The binder covers a mostly β-sheet surface of a Streptomyces glyoxalase, where exposed backbone and hydrophobic side chains lie among polar and acidic groups. The binder is a nanobody, numbered sequentially along its chain rather than by an antibody scheme. All structures and effects on binding here are computed, not measured, and may be mistaken.

Target: MHVSASTISLTVADVDASRDFFLTHLGYQVALADDGFCSLTREDAGVDIVLLRKGTEVLPAEQRDREAGGLIVALTVSRLAAEEARLRDAGAPITMPLREEPWGERLFQLTDPNGVVVQLVEWAVPDDGTDGNEGTVVRVITPSADDVTSSPNATMTRLAAPSLGSAELSTWTVTMEAGATGPEHSISREQVWTVTVGALEVTCDGRTEKVLAGQSLILPPALVRRIHAPERAEAHVAMRSDGVASVPGSEGTRELPWAR

Starting nanobody: QVQLVESGGGLVQPGGSLRLSCAASGFTDSAHSLGWYRQAPGKQRELVARFVTSDLTNYADSVKGRFTISGDNAKNTVYLQMNSLKPEDTAVYYCNALAMNLRGNFIREDYWGQGTQVTVSS

The predicted pose of the binder on its target:
Amino acid sequence: MHVSASTISLTVADVDASRDFFLTHLGYQVALADDGFCSLTREDAGVDIVLLRKGTEVLPAEQRDREAGGLIVALTVSRLAAEEARLRDAGAPITMPLREEPWGERLFQLTDPNGVVVQLVEWAVPDDGTDGNEGTVVRVITPSADDVTSSPNATMTRLAAPSLGSAELSTWTVTMEAGATGPEHSISREQVWTVTVGALEVTCDGRTEKVLAGQSLILPPALVRRIHAPERAEAHVAMRSDGVASVPGSEGTRELPWAR
Amino acid sequence: QVQLVESGGGLVQPGGSLRLSCAASGFTDSAHSLGWYRQAPGKQRELVARFVTSDLTNYADSVKGRFTISGDNAKNTVYLQMNSLKPEDTAVYYCNALAMNLRGNFIREDYWGQGTQVTVSS
């Protein structure tokens, strides 16, 4: 089975009251509305929420006048303690304060005006002084041999990445020997390349730009590029940590181990 | 069959204005809303504005205060007034319809127009 969309429909007494709660406190937007109906969406949520007044003929007859209950809308979020503080300061109806469960989740609950329970969740990480603090602690990273990846055309050394404790960004170095040419490819996220040694030539759409030591190159997402080192070169690269590579004419994507 | 017909794109200087329109047809027994998305070269398609009702409109942060979406329910048409245009607004603009059949299923369906080019350059 392949699932391409998911929706939960909630029968509520006051559609506008739940709509306003989800818009004001949870960052939802209204996609559709009609009398007694509201469809809510959030770009980063995997499930749309539909709010309906009682009486929909789509439900079995015995359920049509029952308000939604015995359910929890759960959202996994980052920086859970900051979200609880923000929502508490905004006067949001927090009905279970922030706590950690025995199975390792941190969570708190809101309840909307119709009794719909919303739970905000963040996974608790072990407190062993390592990379479990999603960017809230200053970290100094020292590269090791385990951070080096070699290909025929380049050597990459991971400098910072989620596996080393970053929250959003990945950085690495690239070393290319004289005459090395990488494959034609694209990356799903913007990359910034700063040349520190030698020079690189970057070809896009048949045009080649030369980037000298001390200069930086901005590569937009999805731009097909090829990189060549006419002499031995070194560069620092920065990208959002979820960037993936694609090869023109090939299906699928490739993860970048040095960015993870 | 749902059809979305866009018009109003073109070339304009920075600081200029354009008005896009989208006429929709073919919805039966469904709730729907109309909006505009845009896609610049090398970027993902992004929401620009959505007209849900006269009292309920959504805008991307990058266009708030410059763009105004409005609708004409009698003609099933939506308009995007784009003022103070910037080079960053250069993109293909797509009319989008979201629809849901309240008697059948509660899955939101997307419908797309062919797109109209907006180019902001001197």

Each mutant is built on, and compared with, the best design so far, called the template. Mutations always refer to the nanobody.

The first mutant is V52->S/R103->F. V52, in CDR2, lies against the target strand from V30 to A33, while R103, in CDR3, only grazes target V58. Predicted binding is far weaker, and no reliable binding mode emerges. Serine probably covers the hydrophobic strand poorly, although the new phenylalanine may share the blame.

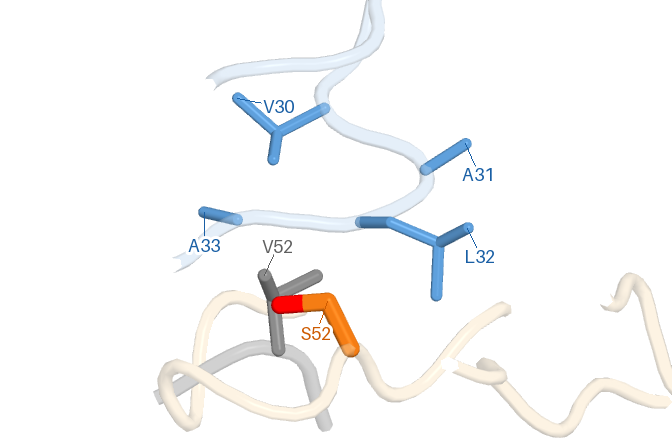
V52->S beside target V30 to A33, with the old side chain gray, the new one orange and the target's residues blue. Only one of the repeated predictions is pictured each time, with dashes for its possible hydrogen bonds; the text follows the consensus of the predictions, so the two can differ.

In S33->F/F106->V, the CDR1 serine donates a hydrogen bond to the backbone of target A31. F106, in CDR3, rests on target V50, L52 and V58, and its backbone bonds to target T7. The calculation strongly disfavors the pair and cannot place the nanobody with confidence. Phenylalanine lacks the serine's hydroxyl, and valine may be too short for the hydrophobic patch.

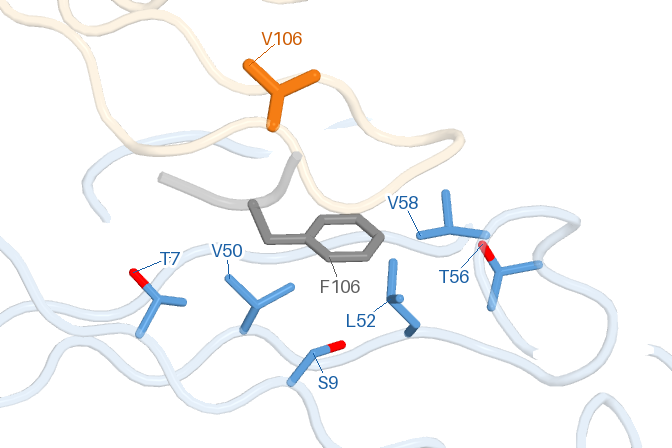
F106->V laid onto the template's pose, near target T7, V50, L52 and V58.

I107->Q/R108->N alters two CDR3 neighbors, of which I107 touches target A5 and R108 forms a salt bridge with target D48. Predicted binding is essentially unchanged, and the template stays. Q107 hydrogen-bonds to target T7 and N108 to target S39 and D48, while F106 leaves target V50. The new bonds may offset the lost contacts.

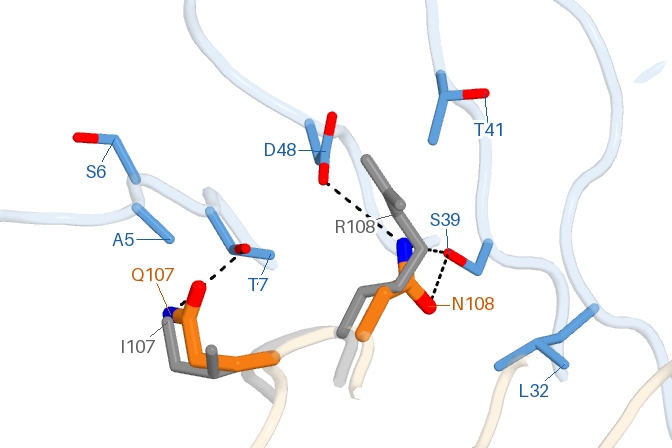
I107->Q/R108->N with target A5, T7, S39 and D48.

S33->Y/F106->W enlarges both the serine that bonds to target A31 and the ring on the target's V50, L52 and V58 patch. This mutant is predicted to bind much worse, with no dependable pose. Either residue could crowd the interface. Both smaller and larger replacements for F106 have now fared badly, but always alongside a change at S33.

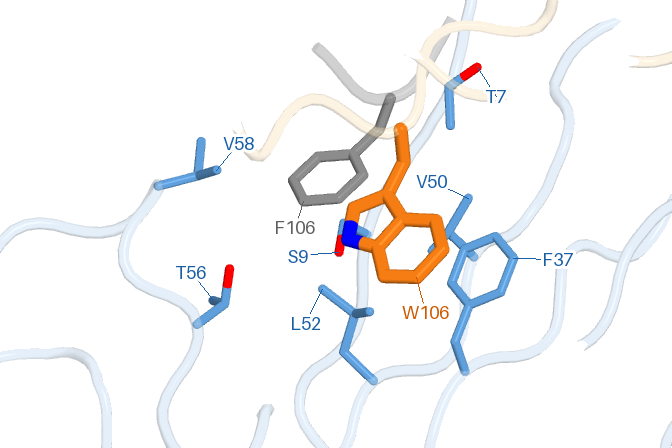
F106->W laid onto the template's pose, near target F37, V50, L52 and V58.

R50->V/V52->I changes CDR2, where R50 brushes target V30 and A31 and V52 covers target V30 to A33. The mutant performs about as well as the template in silico and is not adopted. V50 of the nanobody makes no lasting contact, and I52 keeps target V30 and L32. Elsewhere, nanobody K75 bonds to the backbone of target A33, and R103 pairs with target E57. The arginine at 50 appears dispensable here, and position 52 seems to accept another branched hydrophobic residue.

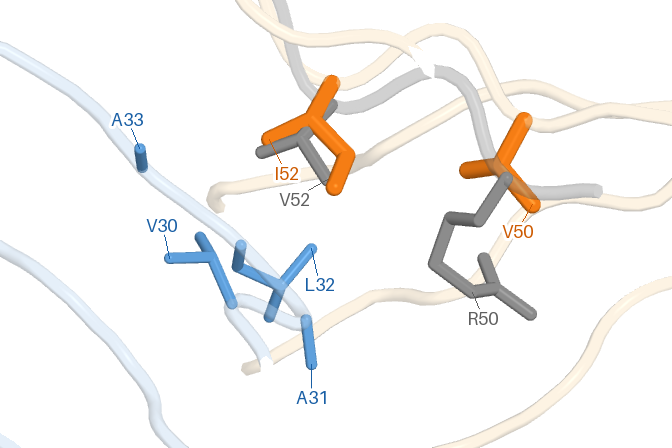
R50->V/V52->I along target V30 to A33.

R50->K/A99->K involves two marginal contacts, R50 with target V30 and A31, and A99 of CDR3 with target L32. It is predicted to destabilize the complex. Both lysines remain peripheral, nanobody V52 loses target A31, and M100 gains target S39. These small shifts do not clearly explain the result.

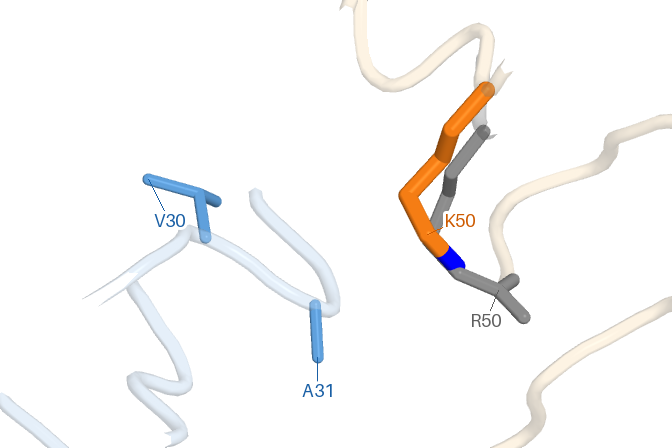
R50->K near target V30 and A31.

The next mutant is A31->K/L98->E/R108->K. The nanobody's A31, in CDR1, lightly touches target L32 and F37; L98, in CDR3, sits on target A31 and L32; and R108 pairs with target D48. Predicted binding is weaker. K31 reaches target D34 and F37, but E98 hardly engages, K108 forms no salt bridge, and V52 slips off target V30 and A31. A plausible cause is the carboxylate at 98, which replaces hydrophobic packing and lies near the acidic target D48.

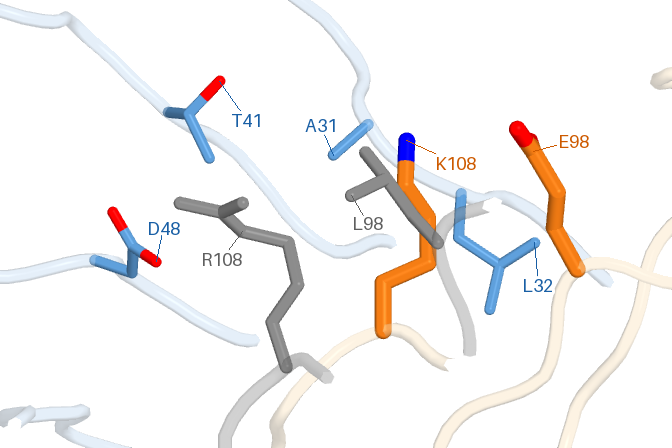
L98->E/R108->K with target A31, L32, T41 and D48.

In N58->Y/L98->Y, the CDR2 asparagine bonds to the backbone of target V30, and the leucine contacts target A31 and L32. The mutant is predicted to bind better and becomes the template. Y58 keeps the backbone bond and adds packing against target Q29 and V30. Y98 retains the leucine's contacts, extends to target T41 and D48, and hydrogen-bonds to target S39 and D48. Framework residues Y37 and L47 now meet target E43, although V52 loses target L32 and F106 loses target T7 and V50. Tyrosine probably suits this mixed surface because its ring packs while its hydroxyl finds polar partners, but the two contributions at 58 and 98 cannot be separated.

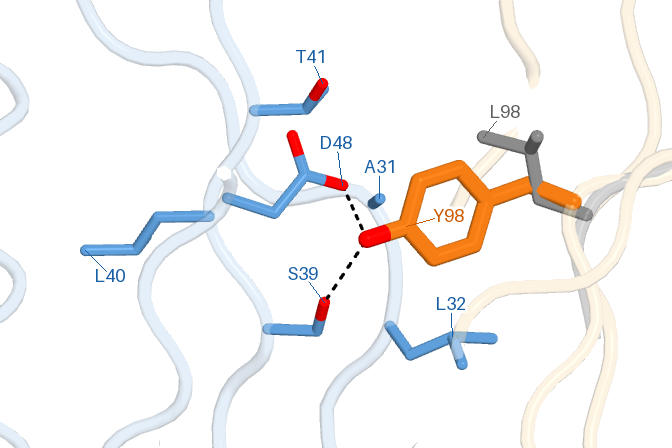
L98->Y, with the old binder laid onto the new pose, among target A31, L32, S39, T41 and D48.

Y98->P/G104->N/R108->Q remodels CDR3. Y98 spans the target from A31 to D48, G104 skims target V58, and R108 now bonds to target T41 as well as D48. The mutant underperforms badly in silico. P98 retains only target A31, N104 and Q108 make glancing contacts, and the framework releases target E43, though S33 and V52 gain target L32. Dismantling the polar network around target D48 is the likely cost, and proline may also distort the loop.

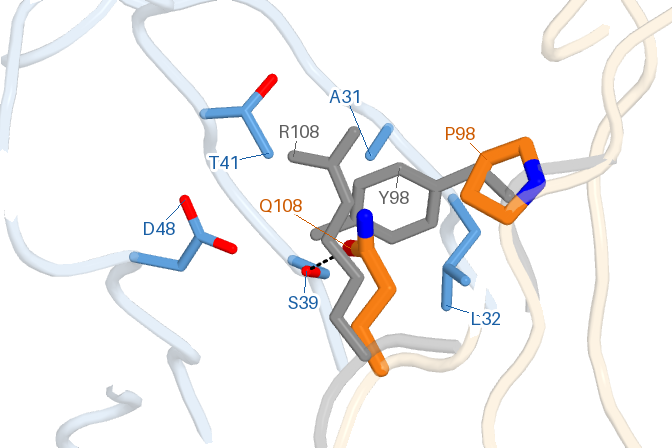
Y98->P/R108->Q, with the old binder laid onto the new pose, near target A31, S39, T41 and D48.

S33->Y/Y58->L/Y98->F changes the residues that hydrogen-bond to target A31, to V30, and to S39 and D48, respectively. Predicted binding falls sharply, and the pose is uncertain. Leucine and phenylalanine side chains cannot make such bonds, and tyrosine may not fit at 33, so several explanations are possible.

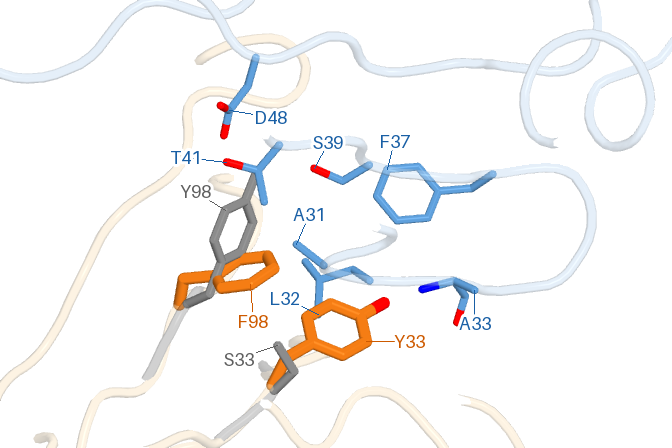
S33->Y/Y98->F laid onto the template's pose, near target A31, L32, S39 and D48.

S33->G/R50->N/R103->Q replaces the serine bonded to target A31 and two arginines that only graze target V30 and V58. It is heavily disfavored by the calculation, which finds no convincing arrangement. Since the arginines touch so little, suspicion falls on position 33. Glycine cannot crowd anything, which suggests that the serine's hydrogen bond matters in itself.

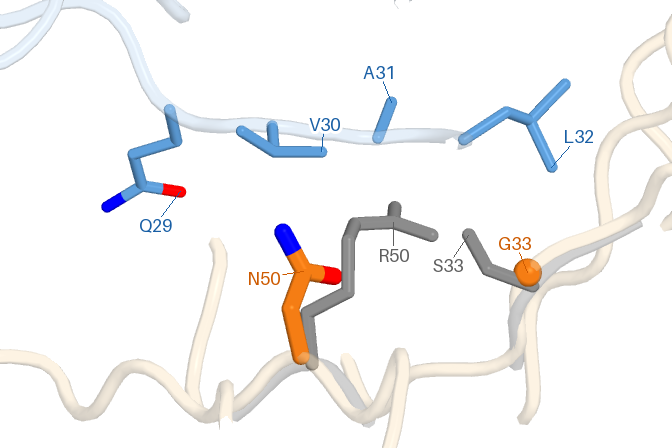
S33->G/R50->N laid onto the template's pose, beside target Q29 to L32.

S33->L/Y58->F alters the serine at target A31 and the tyrosine against target Q29 and V30. The pair is predicted to destabilize the complex greatly, leaving no trustworthy pose. Phenylalanine preserves the ring, but both mutations remove a hydroxyl, probably detaching the nanobody from the target strand's backbone.

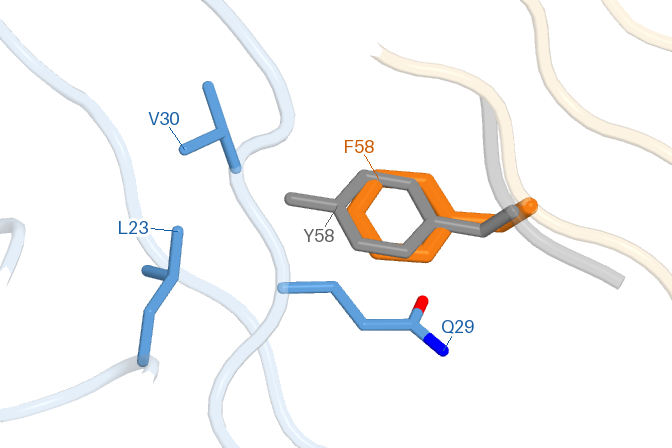
Y58->F near target L23, Q29 and V30.

Y58->N/Y98->L/N105->L restores the original residues at 58 and 98, in place of the tyrosines on target V30 and around target D48, and changes N105, a CDR3 residue with no persistent contact. Predicted binding is much weaker, and the nanobody cannot be reliably placed. Losing the tyrosines presumably hurts. Yet this is simply the starting design, which has a defined pose, plus N105->L, so leucine may also disturb the loop.

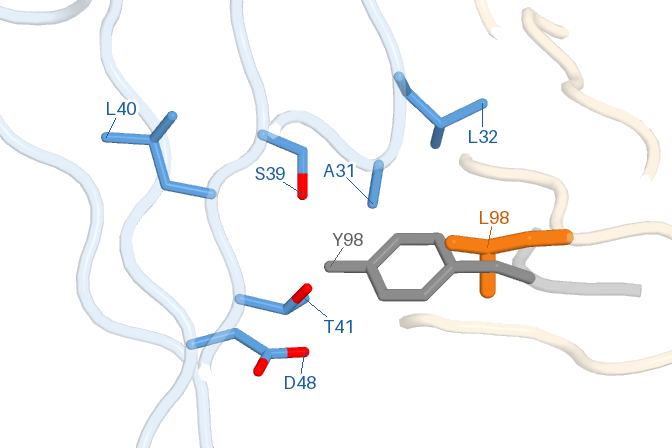
Y98->L near target A31, L32, S39, T41 and D48.

In A31->K/L102->Y/N105->S, the nanobody's A31 now rests on target L32, L102 of CDR3 touches target D34 and F37, and N105 has no stable partner. This mutant outperforms the template in silico and replaces it. K31 lies along target L32, A33 and D34, while Y102 keeps the leucine's packing and adds a hydrogen bond to target D34. S105 still makes no steady contact. F106 leaves target F37, regains T7 and V50, and adds S9. Better coverage around the acidic D34 may explain the gain, though no single mutation can be credited. K31 also appeared in a weaker mutant, whose other mutations may have been responsible.

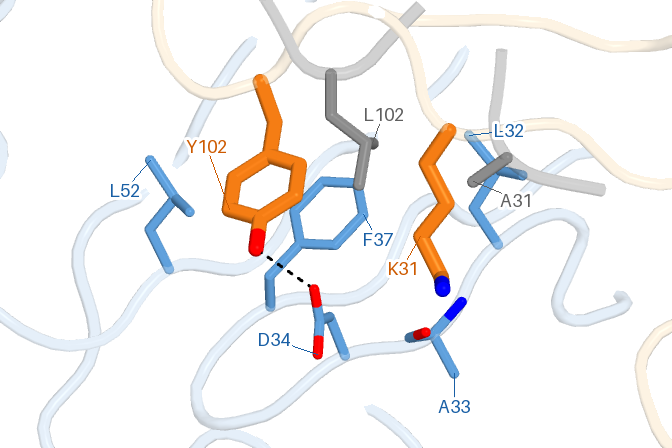
A31->K/L102->Y with target L32, A33, D34 and F37.

The best design overall carries A31->K/N58->Y/L98->Y/L102->Y/N105->S and is predicted to bind far better than the starting nanobody, with a confidently modelled interface.

Final nanobody: QVQLVESGGGLVQPGGSLRLSCAASGFTDSKHSLGWYRQAPGKQRELVARFVTSDLTYYADSVKGRFTISGDNAKNTVYLQMNSLKPEDTAVYYCNAYAMNYRGSFIREDYWGQGTQVTVSS

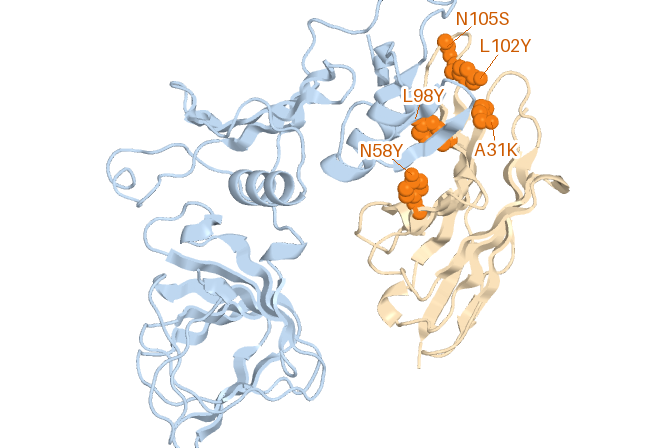
The final complex, with the target pale blue, the binder pale orange and the side chains that differ from the start as orange spheres.

The predictions favor a binder that grips the target strand from Q29 to A33 through both backbone hydrogen bonds and packing. That means serine at 33, a branched hydrophobic residue at 52, and tyrosine at 58, with L56 alongside. In CDR3, M100 and F106 cover the hydrophobic patch formed by target F37, V50, L52 and V58. The target's acidic groups are best met by residues that both pack and donate hydrogen bonds: Y98 at D48, Y102 at D34, and framework Y37 at E43. K31 adds coverage near target D34, and R108 pairs with target D48, although asparagine at 108 is tolerated together with Q107.

The calculations argue against replacing S33, stripping the hydroxyls from Y58 and Y98, or placing glutamate or proline at 98 or leucine at 105. Every mutant tested contains several mutations, so these preferences remain inferences from combinations.